Mutating an antibody Fv against a STAS domain protein

An arginine on a target loop stood out at this site, because the starting antibody met it with a salt bridge, a backbone hydrogen bond and packing from both chains. The target was a STAS domain-containing protein from Pseudomonadota, possibly just one domain of it. Every structure and binding effect here was computed by a prediction model, not measured.

Target sequence: MRLASHLDLGAAAPLLAEFKRARRQPIEVDASAVERIGGLCLQALLAAEATWRADSVPFRIVQPSQSFVEALRLAGAESILMPEATQ

Starting Fv: VH: EVQLQESGPSLVKPSQTLSLTCSVTGVSITNNKLNWIRKFPGNKFEYMGYIFYRNLTDYNPSLKSRISFTRDTSKNQFYLKLNSVTTEDTATYYCAIGKNFIWGAGTTVTVSS VL: DVVMTQSPVSLPVSLGDQASISCRSSQSLVMSNGDSWLHWFLQKPGQSPKLLIYKASNRASGVPDRFSGSGSGTDFTFKISRVEAEDLGVYFCFQAYKAPITFGGGTKLEIK

Backbone model:
Amino acid sequence: MRLASHLDLGAAAPLLAEFKRARRQPIEVDASAVERIGGLCLQALLAAEATWRADSVPFRIVQPSQSFVEALRLAGAESILMPEATQ
Amino acid sequence: EVQLQESGPSLVKPSQTLSLTCSVTGVSITNNKLNWIRKFPGNKFEYMGYIFYRNLTDYNPSLKSRISFTRDTSKNQFYLKLNSVTTEDTATYYCAIGKNFIWGAGTTVTVSS
Amino acid sequence: DVVMTQSPVSLPVSLGDQASISCRSSQSLVMSNGDSWLHWFLQKPGQSPKLLIYKASNRASGVPDRFSGSGSGTDFTFKISRVEAEDLGVYFCFQAYKAPITFGGGTKLEIK
Repeated sequence: MRLASHLDLGAAAPLLAEFKRARRQPIEVDASAVERIGGLCLQALLAAEATWRADSVPFRIVQPSQSFVEALRLAGAESILMPEATQ
Repeated sequence: EVQLQESGPSLVKPSQTLSLTCSVTGVSITNNKLNWIRKFPGNKFEYMGYIFYRNLTDYNPSLKSRISFTRDTSKNQFYLKLNSVTTEDTATYYCAIGKNFIWGAGTTVTVSS
Repeated sequence: DVVMTQSPVSLPVSLGDQASISCRSSQSLVMSNGDSWLHWFLQKPGQSPKLLIYKASNRASGVPDRFSGSGSGTDFTFKISRVEAEDLGVYFCFQAYKAPITFGGGTKLEIK
């Protein structure tokens, strides 16, 4: 699953729909193209991570762009979405 | 200390509904993953599914038409209902809390006419 | 569903011996970072299950270092370096990679 470069308000519903279709299987979310991420898309990622964790199925963000990592850090979401990166 | 105890009938007739209660002490169930697992004769475990906060649920597809989970946070209990049981549902039933499973002691249920 | 195949079914040992248990999955359990989502637990007679090894090779908290796990992908091994009487029971592998969680058939460790 590859994230769009601009994860704004209009991207939130399509992103949630993609996660619903991928449920119950391991997922690697490619964040290499991300230039911006808004609050609703960040909440969609947090909700997806919580759902995968409840399902006992692996969830990983892979190849994160610098902009993506910085956005997660500013929002305090890095340790939740990317626990490997906080080591 | 976190403890879980399963309670319910030890004998159920075919075609009836099995109802089990998990009573939890030492932690609130409100924000915890609440699991049901069963062990058949011959050491065969089956994960039945979970209920989580805001009643998020997931059921094993093999049971989806017959199974439901509920919870009562005021009693710190959660529940299993399994409809239309057959002798193949004879098993030891466990509740468990969390993703790393703190297990109950288990309760053996026999389905027999 | 992911099928987990465990061998042997029964493993008689003498105290102080090494024990080795095999677990195989019908599909790969490995993520791109190398983690294998295969776990091991023990159920002693009359007791609740207890987690021993997570992600193929990591000992759970309080688990003695005589217990170890190895393997990746589809083939996994659990070992006890020196069996003690308290280690008797049935050992299970399980996967938490693809829903639903599925379990191996168990290996009964018993003193001969």

Numbering runs sequentially along each chain, not by an antibody scheme.

That arginine was target Arg24, held by heavy-chain Asp58 and Pro61 and light-chain Ala99. The heavy chain also covered a helix end at target Ala54 and Asp55, while the light chain lay across target Pro26, Glu28, Pro58 and Arg60. Below, "the parent" means the best design at the time.

1. Heavy-chain leucine 56 to tryptophan (CDR-H2) came with light-chain tyrosine 97 to lysine (CDR-L3), and the binder was expected to bind far less tightly. Leu56 had only grazed target Arg23 and Ala54, while Tyr97 had rested on target Pro26 and Pro58. The mutant could not be placed reliably. Losing a ring against prolines may have hurt, but so may the added bulk.

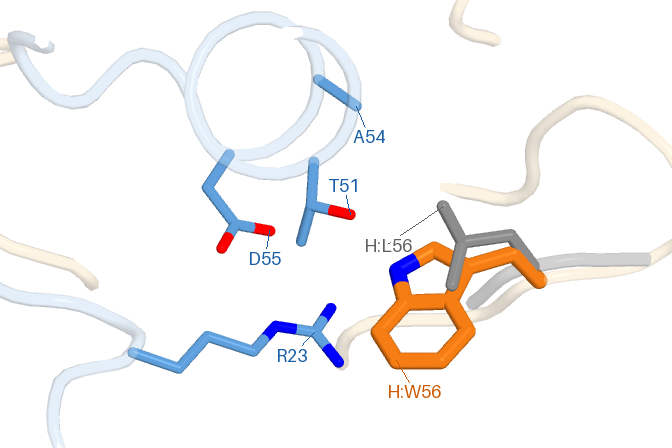
Heavy-chain leucine 56 to tryptophan, overlaid on the parent's pose near target Arg23, Thr51, Ala54 and Asp55, with the old side chain gray, the new orange and the target blue. These views use one predicted model apiece and draw its polar contacts as dashes; the text follows the consensus of the predictions, so the two can differ.

2. Applied to the parent, light-chain alanine 96 to serine (CDR-L3) was predicted to disfavor binding. Either residue sat against target Ser56, but the hydroxyl gained no hydrogen bond to it. Light-chain Tyr97 also lost target Pro58, and light-chain Ile101 lost target Ser56, suggesting a disturbed loop.

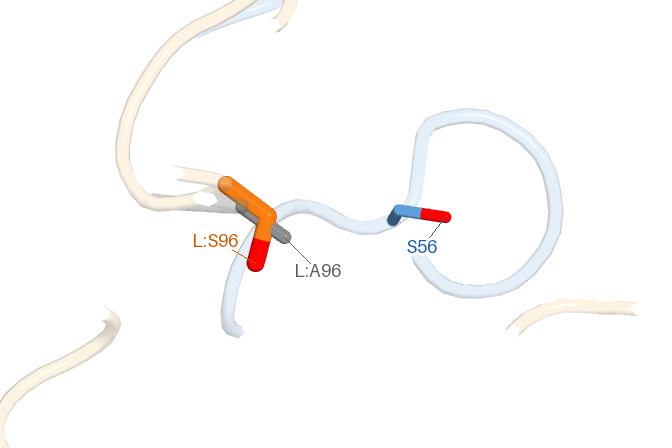
Light-chain alanine 96 to serine beside target Ser56.

3. The mutant combining heavy-chain phenylalanine 52 to leucine (CDR-H2) with light-chain alanine 99 to valine (CDR-L3) was modelled as binding much less tightly than the parent. Phe52 had covered target Ala54, and Ala99 had nestled against target Arg24, their backbones hydrogen bonded. No dependable pose emerged, and this pair alone could not show which mutation was responsible.

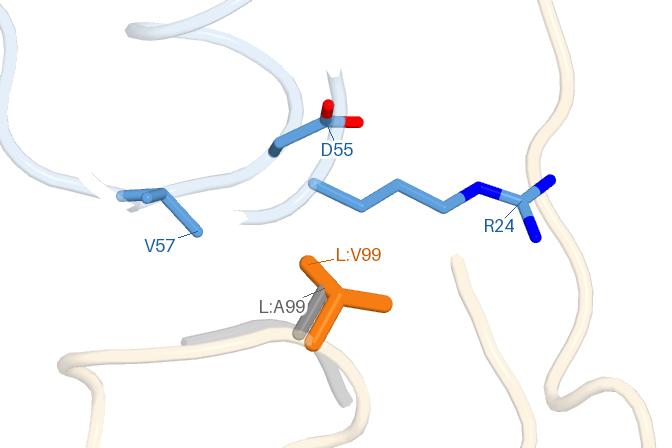
Light-chain alanine 99 to valine with target Arg24, Asp55 and Val57.

4. With light-chain tryptophan 37 to tyrosine, in the framework, binding was expected to increase. Both rings lay against target Pro58, a common pairing of an aromatic face with proline. The smaller ring may have fitted more comfortably, though the unchanged contact did not explain the gain. This mutant became the parent.

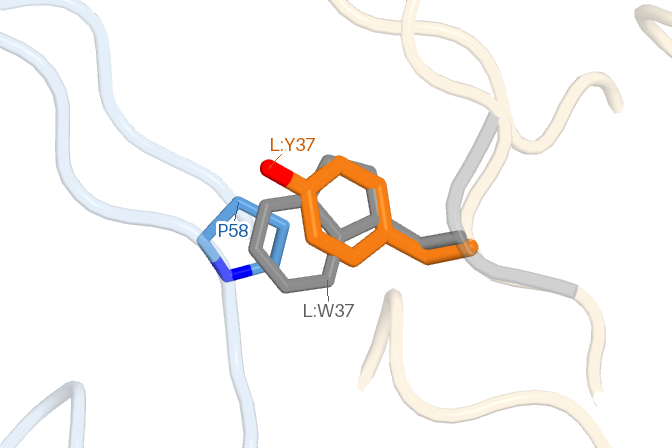
Light-chain tryptophan 37 to tyrosine beside target Pro58.

5. Light-chain alanine 96 to serine, repeated on the new parent, reduced predicted engagement. Packing against target Ser56 persisted, and this time no neighboring contacts were lost, so loop disturbance could not be the whole story. A cost for partly burying an unpaired hydroxyl would fit both results.

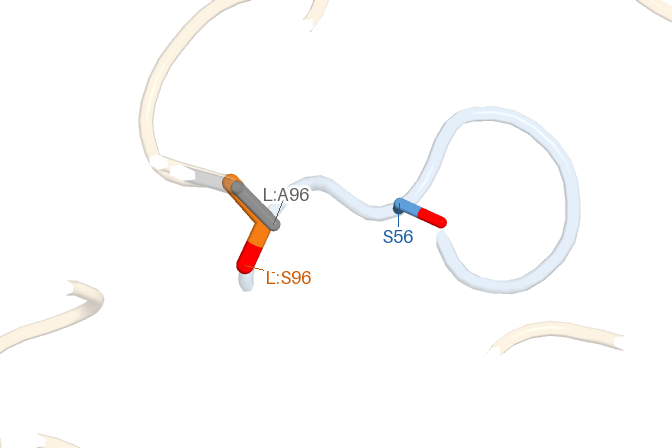
Light-chain alanine 96 to serine next to target Ser56.

6. Under light-chain tyrosine 97 to phenylalanine, predicted affinity hardly moved. Phenylalanine covered target Pro26 and Pro58 as tyrosine had, which suggested that the ring did the work and the hydroxyl added little. The parent kept its tyrosine.

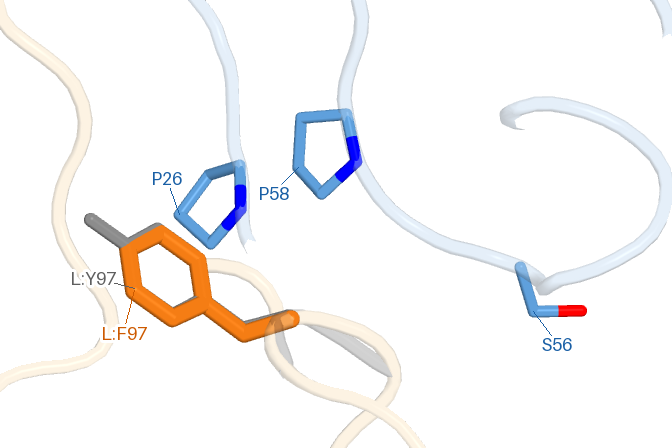
Light-chain tyrosine 97 to phenylalanine with target Pro26, Ser56 and Pro58.

7. With light-chain alanine 99 to proline, the binder was expected to bind far less tightly. Alanine had made the backbone hydrogen bond with target Arg24, whereas the mutant had no trustworthy pose. Proline lacks an amide hydrogen and restricts the backbone, and either feature could have spoiled that close approach.

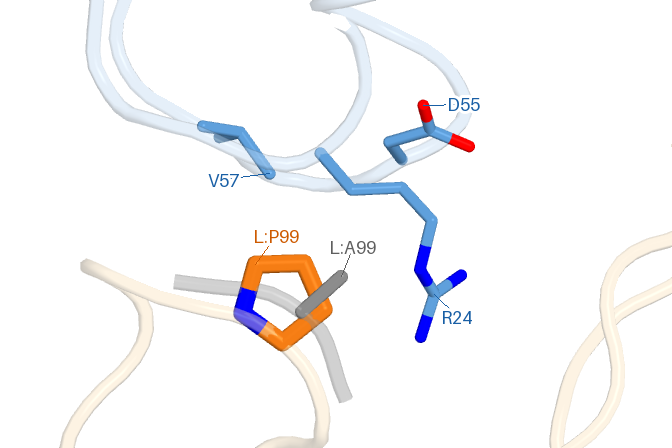
Light-chain alanine 99 to proline with target Arg24, Asp55 and Val57.

8. Applied alone, light-chain alanine 99 to valine strongly disfavored predicted binding. Valine kept the backbone bond and packing with target Arg24 and even reached target Asp55. However, heavy-chain Leu56 came off target Thr51, heavy-chain Pro61 came off target Arg24, and heavy-chain Thr57 lost its backbone bond to target Arg23. The branched side chain probably wedged the heavy chain away, and might have sufficed to spoil mutant 3.

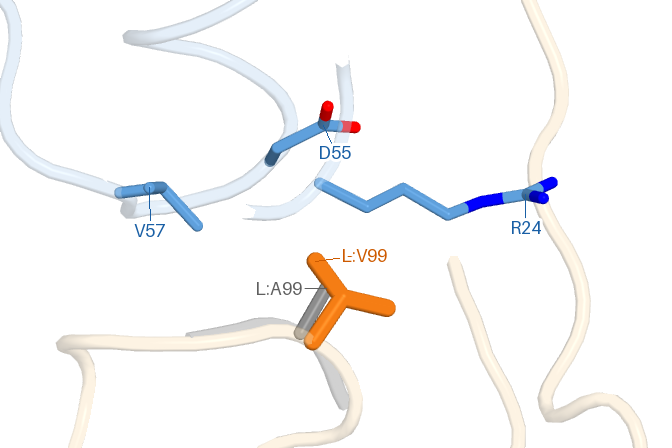
Light-chain alanine 99 to valine near target Arg24, Asp55 and Val57.

9. The heavy-chain tyrosine 50 to tryptophan mutant (CDR-H2) was predicted to bind less tightly than the parent. Tyrosine had hydrogen bonded to target Arg23 and Asp55 while lying over Ala54 and Asp55. Tryptophan kept most of this but traded the Arg23 bond for one to the target Ala54 backbone. Heavy-chain Asp58 gained a salt bridge to target Arg23, yet heavy-chain Leu56 and Thr57 lost their holds on target Thr51 and Arg23. The larger ring apparently rearranged the patch at a net cost.

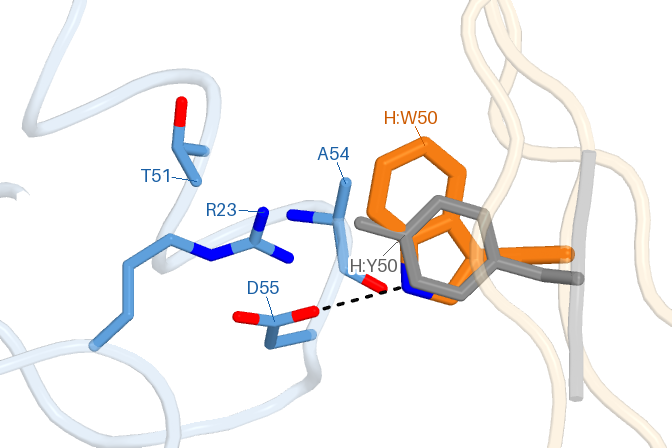
Heavy-chain tyrosine 50 to tryptophan with target Arg23, Thr51, Ala54 and Asp55.

10. Once heavy-chain phenylalanine 52 to isoleucine and threonine 57 to isoleucine were made together in CDR-H2, binding was expected to increase. The contacts did not explain it: Ile52 had no stable contact where phenylalanine had met target Ala54, and Ile57 only brushed target Arg23 where threonine had made a backbone hydrogen bond. Neither mutation could be credited alone, and both were carried forward.

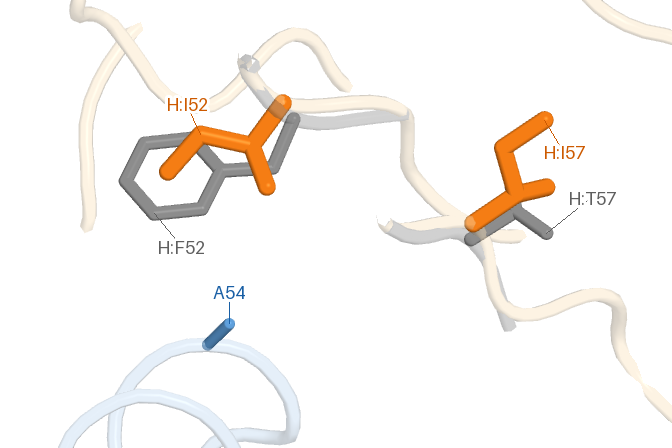
Heavy-chain threonine 57 to isoleucine and phenylalanine 52 to isoleucine with target Ala54.

11. Heavy-chain lysine 99 to glutamine (CDR-H3) improved predicted engagement. Lysine had made no lasting contact, but glutamine leaned on target Arg53 and hydrogen bonded to its backbone and to target Ser56. A neutral amide can both donate and accept hydrogen bonds, and probably sat more easily beside an arginine than a positive charge did. This mutant became the parent.

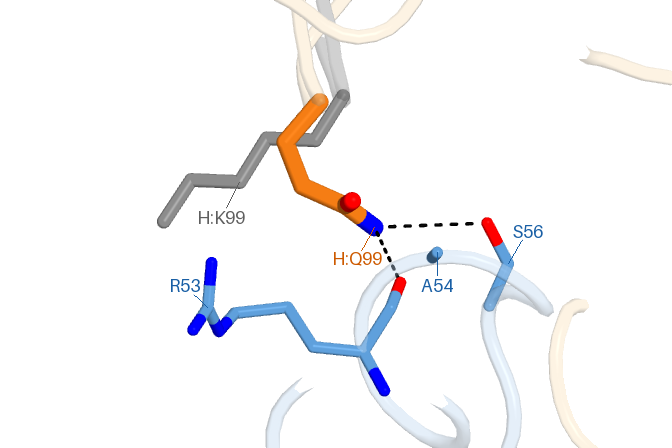
Heavy-chain lysine 99 to glutamine with target Arg53, Ala54 and Ser56.

12. Under light-chain asparagine 33 to aspartate (CDR-L1) plus light-chain tyrosine 97 to asparagine, computed affinity fell steeply. Asn33 had rested on target Arg60 and Tyr97 on target Pro26, and the mutant gave no credible complex. Removing the ring was a plausible cause, but so was adding an acid near target Glu84, already close to light-chain Asp35.

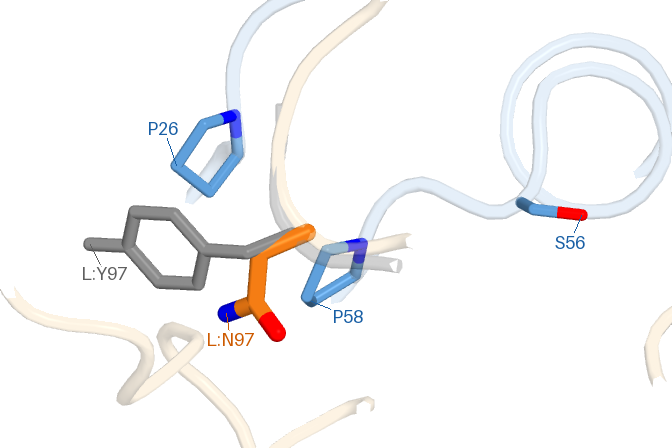
Light-chain tyrosine 97 to asparagine, overlaid on the parent's pose with target Pro26, Ser56 and Pro58.

13. With light-chain tyrosine 37 to glutamate, the binder was expected to bind much less tightly. The ring that had covered target Pro58 was gone, and the pose became uncertain. A carboxylate is costly to bury against proline, which would explain why both aromatic residues did better here.

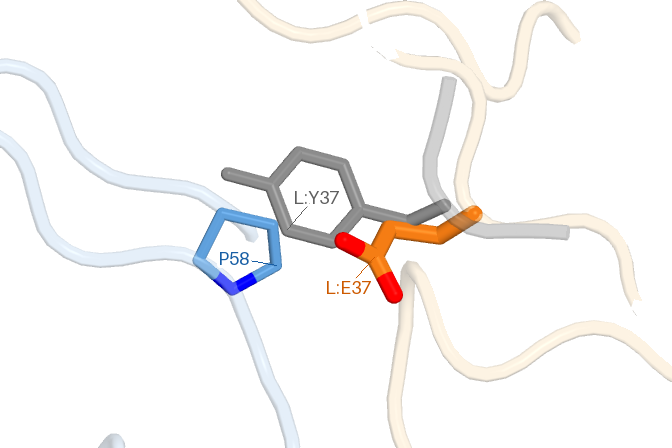
Light-chain tyrosine 37 to glutamate beside target Pro58.

14. Applied to the current parent, light-chain tyrosine 97 to phenylalanine was predicted to be about neutral. Tyrosine by now touched only target Pro26. Phenylalanine reached target Pro58 as well, without a clear benefit, so the hydroxyl again looked dispensable and the parent stood.

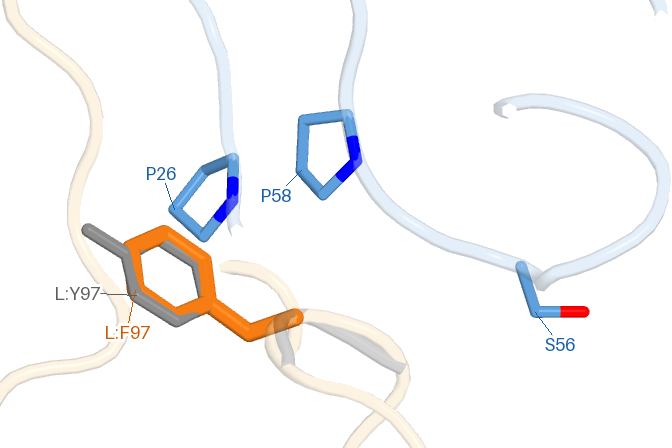
Light-chain tyrosine 97 to phenylalanine near target Pro26, Ser56 and Pro58.

15. The mutant carrying heavy-chain aspartate 58 to glutamine (CDR-H2) and light-chain serine 32 to lysine (CDR-L1) was modelled as binding far less tightly. Asp58 had formed the salt bridge with target Arg24, despite lying near target Asp55, and Ser32 had hydrogen bonded to target Glu28 and Arg60. No reliable pose remained. Losing the salt bridge, putting lysine beside target Arg60, or both could have outweighed any relief of acid-acid repulsion.

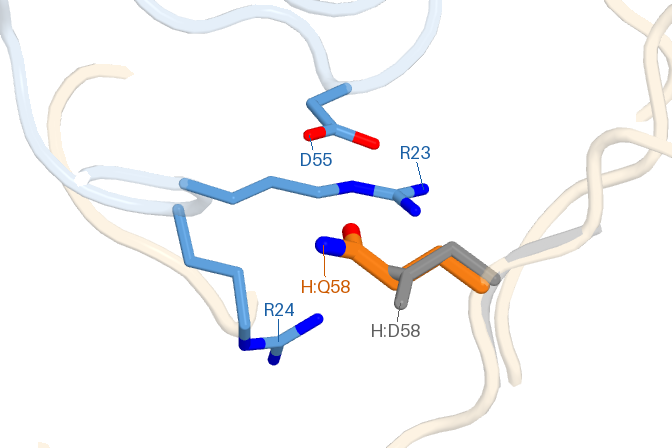
Heavy-chain aspartate 58 to glutamine, overlaid on the parent's pose with target Arg23, Arg24 and Asp55.

16. Once light-chain tyrosine 97 to proline was introduced, binding was expected to decrease sharply. Tyrosine had lain against target Pro26, and the mutant could not be positioned with confidence. Every mutant lacking an aromatic ring here had fared badly, but only this one isolated the position, and proline may also have bent CDR-L3.

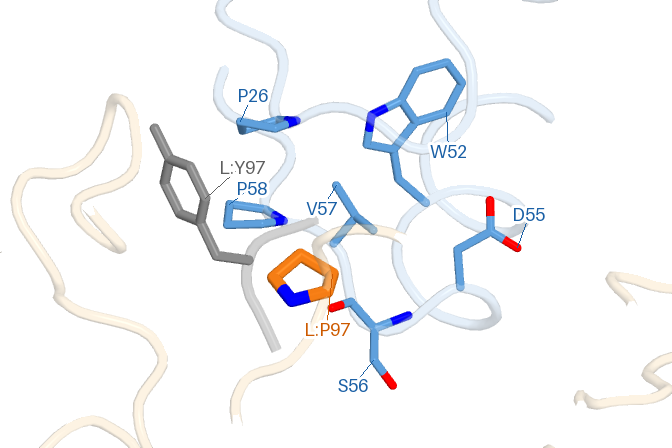
Light-chain tyrosine 97 to proline, overlaid on the parent's pose with target Pro26, Trp52 and Asp55 through Pro58.

17. Heavy-chain tyrosine 50 to valine greatly reduced predicted engagement. No convincing pose was found, and valine has neither the reach nor the hydroxyl to replace tyrosine's bonds to target Arg23 and Asp55. Taken with tryptophan, this suggested that both the size and the polar tip of tyrosine mattered.

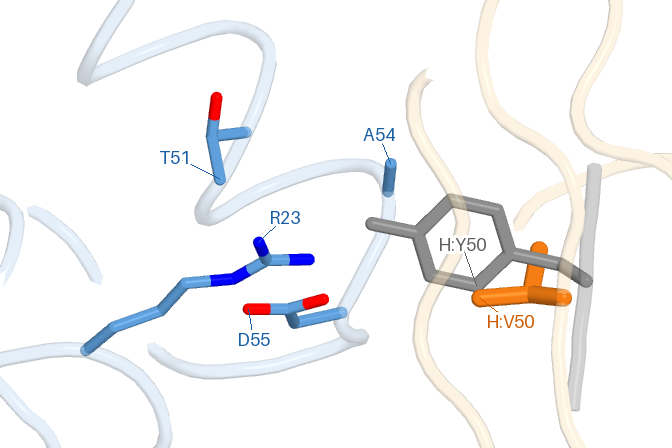
Heavy-chain tyrosine 50 to valine, overlaid on the parent's pose with target Arg23, Thr51, Ala54 and Asp55.

18. Under heavy-chain arginine 54 to isoleucine (CDR-H2), predicted affinity stayed about level. Neither side chain made a persistent contact with the target, which probably explained why so large a chemical change mattered so little. The parent kept arginine.

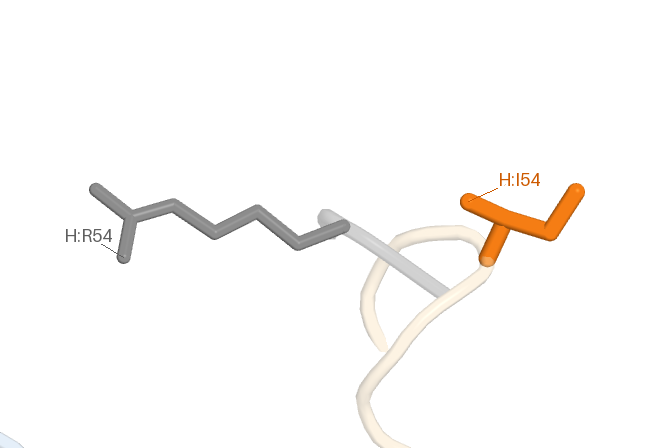
Heavy-chain arginine 54 to isoleucine, with the parent overlaid on the mutant's pose and no target residue near enough to draw.

The best design was mutant 11, predicted to bind far better than the start. It carried light-chain tryptophan 37 to tyrosine, together with heavy-chain phenylalanine 52 to isoleucine, threonine 57 to isoleucine and lysine 99 to glutamine.

Final Fv: VH: EVQLQESGPSLVKPSQTLSLTCSVTGVSITNNKLNWIRKFPGNKFEYMGYIIYRNLIDYNPSLKSRISFTRDTSKNQFYLKLNSVTTEDTATYYCAIGQNFIWGAGTTVTVSS VL: DVVMTQSPVSLPVSLGDQASISCRSSQSLVMSNGDSYLHWFLQKPGQSPKLLIYKASNRASGVPDRFSGSGSGTDFTFKISRVEAEDLGVYFCFQAYKAPITFGGGTKLEIK

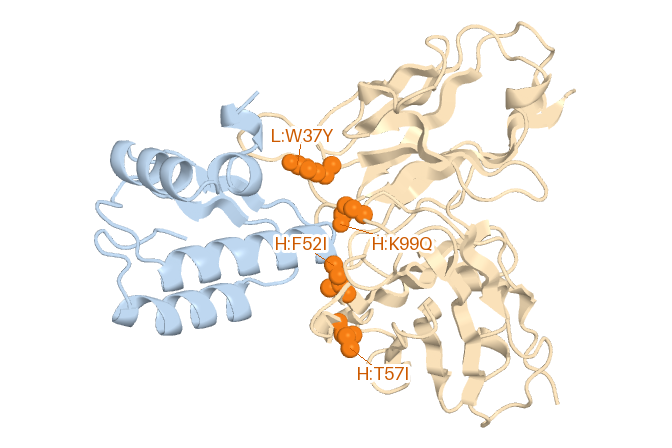
The whole final complex, with the target pale blue, the binder pale orange and side chains that differ from the start as orange spheres.

Around target Arg23, Arg24 and Asp55, the predictions favored tyrosine at heavy-chain 50 and a small alanine at light-chain 99, with its backbone paired to the target's. Heavy-chain Asp58 supplied the salt bridge, though it was never tested alone. At the helix end, they favored a neutral glutamine at heavy-chain 99, bonding to target Arg53 and Ser56 alongside the untested heavy-chain Lys33. Isoleucines at heavy-chain 52 and 57 helped as a pair, for unclear reasons.

Over target Pro26 and Pro58, the predictions favored aromatic rings: tyrosine at light-chain 37, and tyrosine or phenylalanine at light-chain 97. Light-chain Met31 and Ser32 covered target Glu28 and Arg60, although their individual worth was not established. The changes to avoid, by these predictions, were proline at light-chain 97 or 99, branched bulk at light-chain 99, a hydroxyl at light-chain 96, an acid against target Pro58, and a bulkier ring or short aliphatic side chain at heavy-chain 50.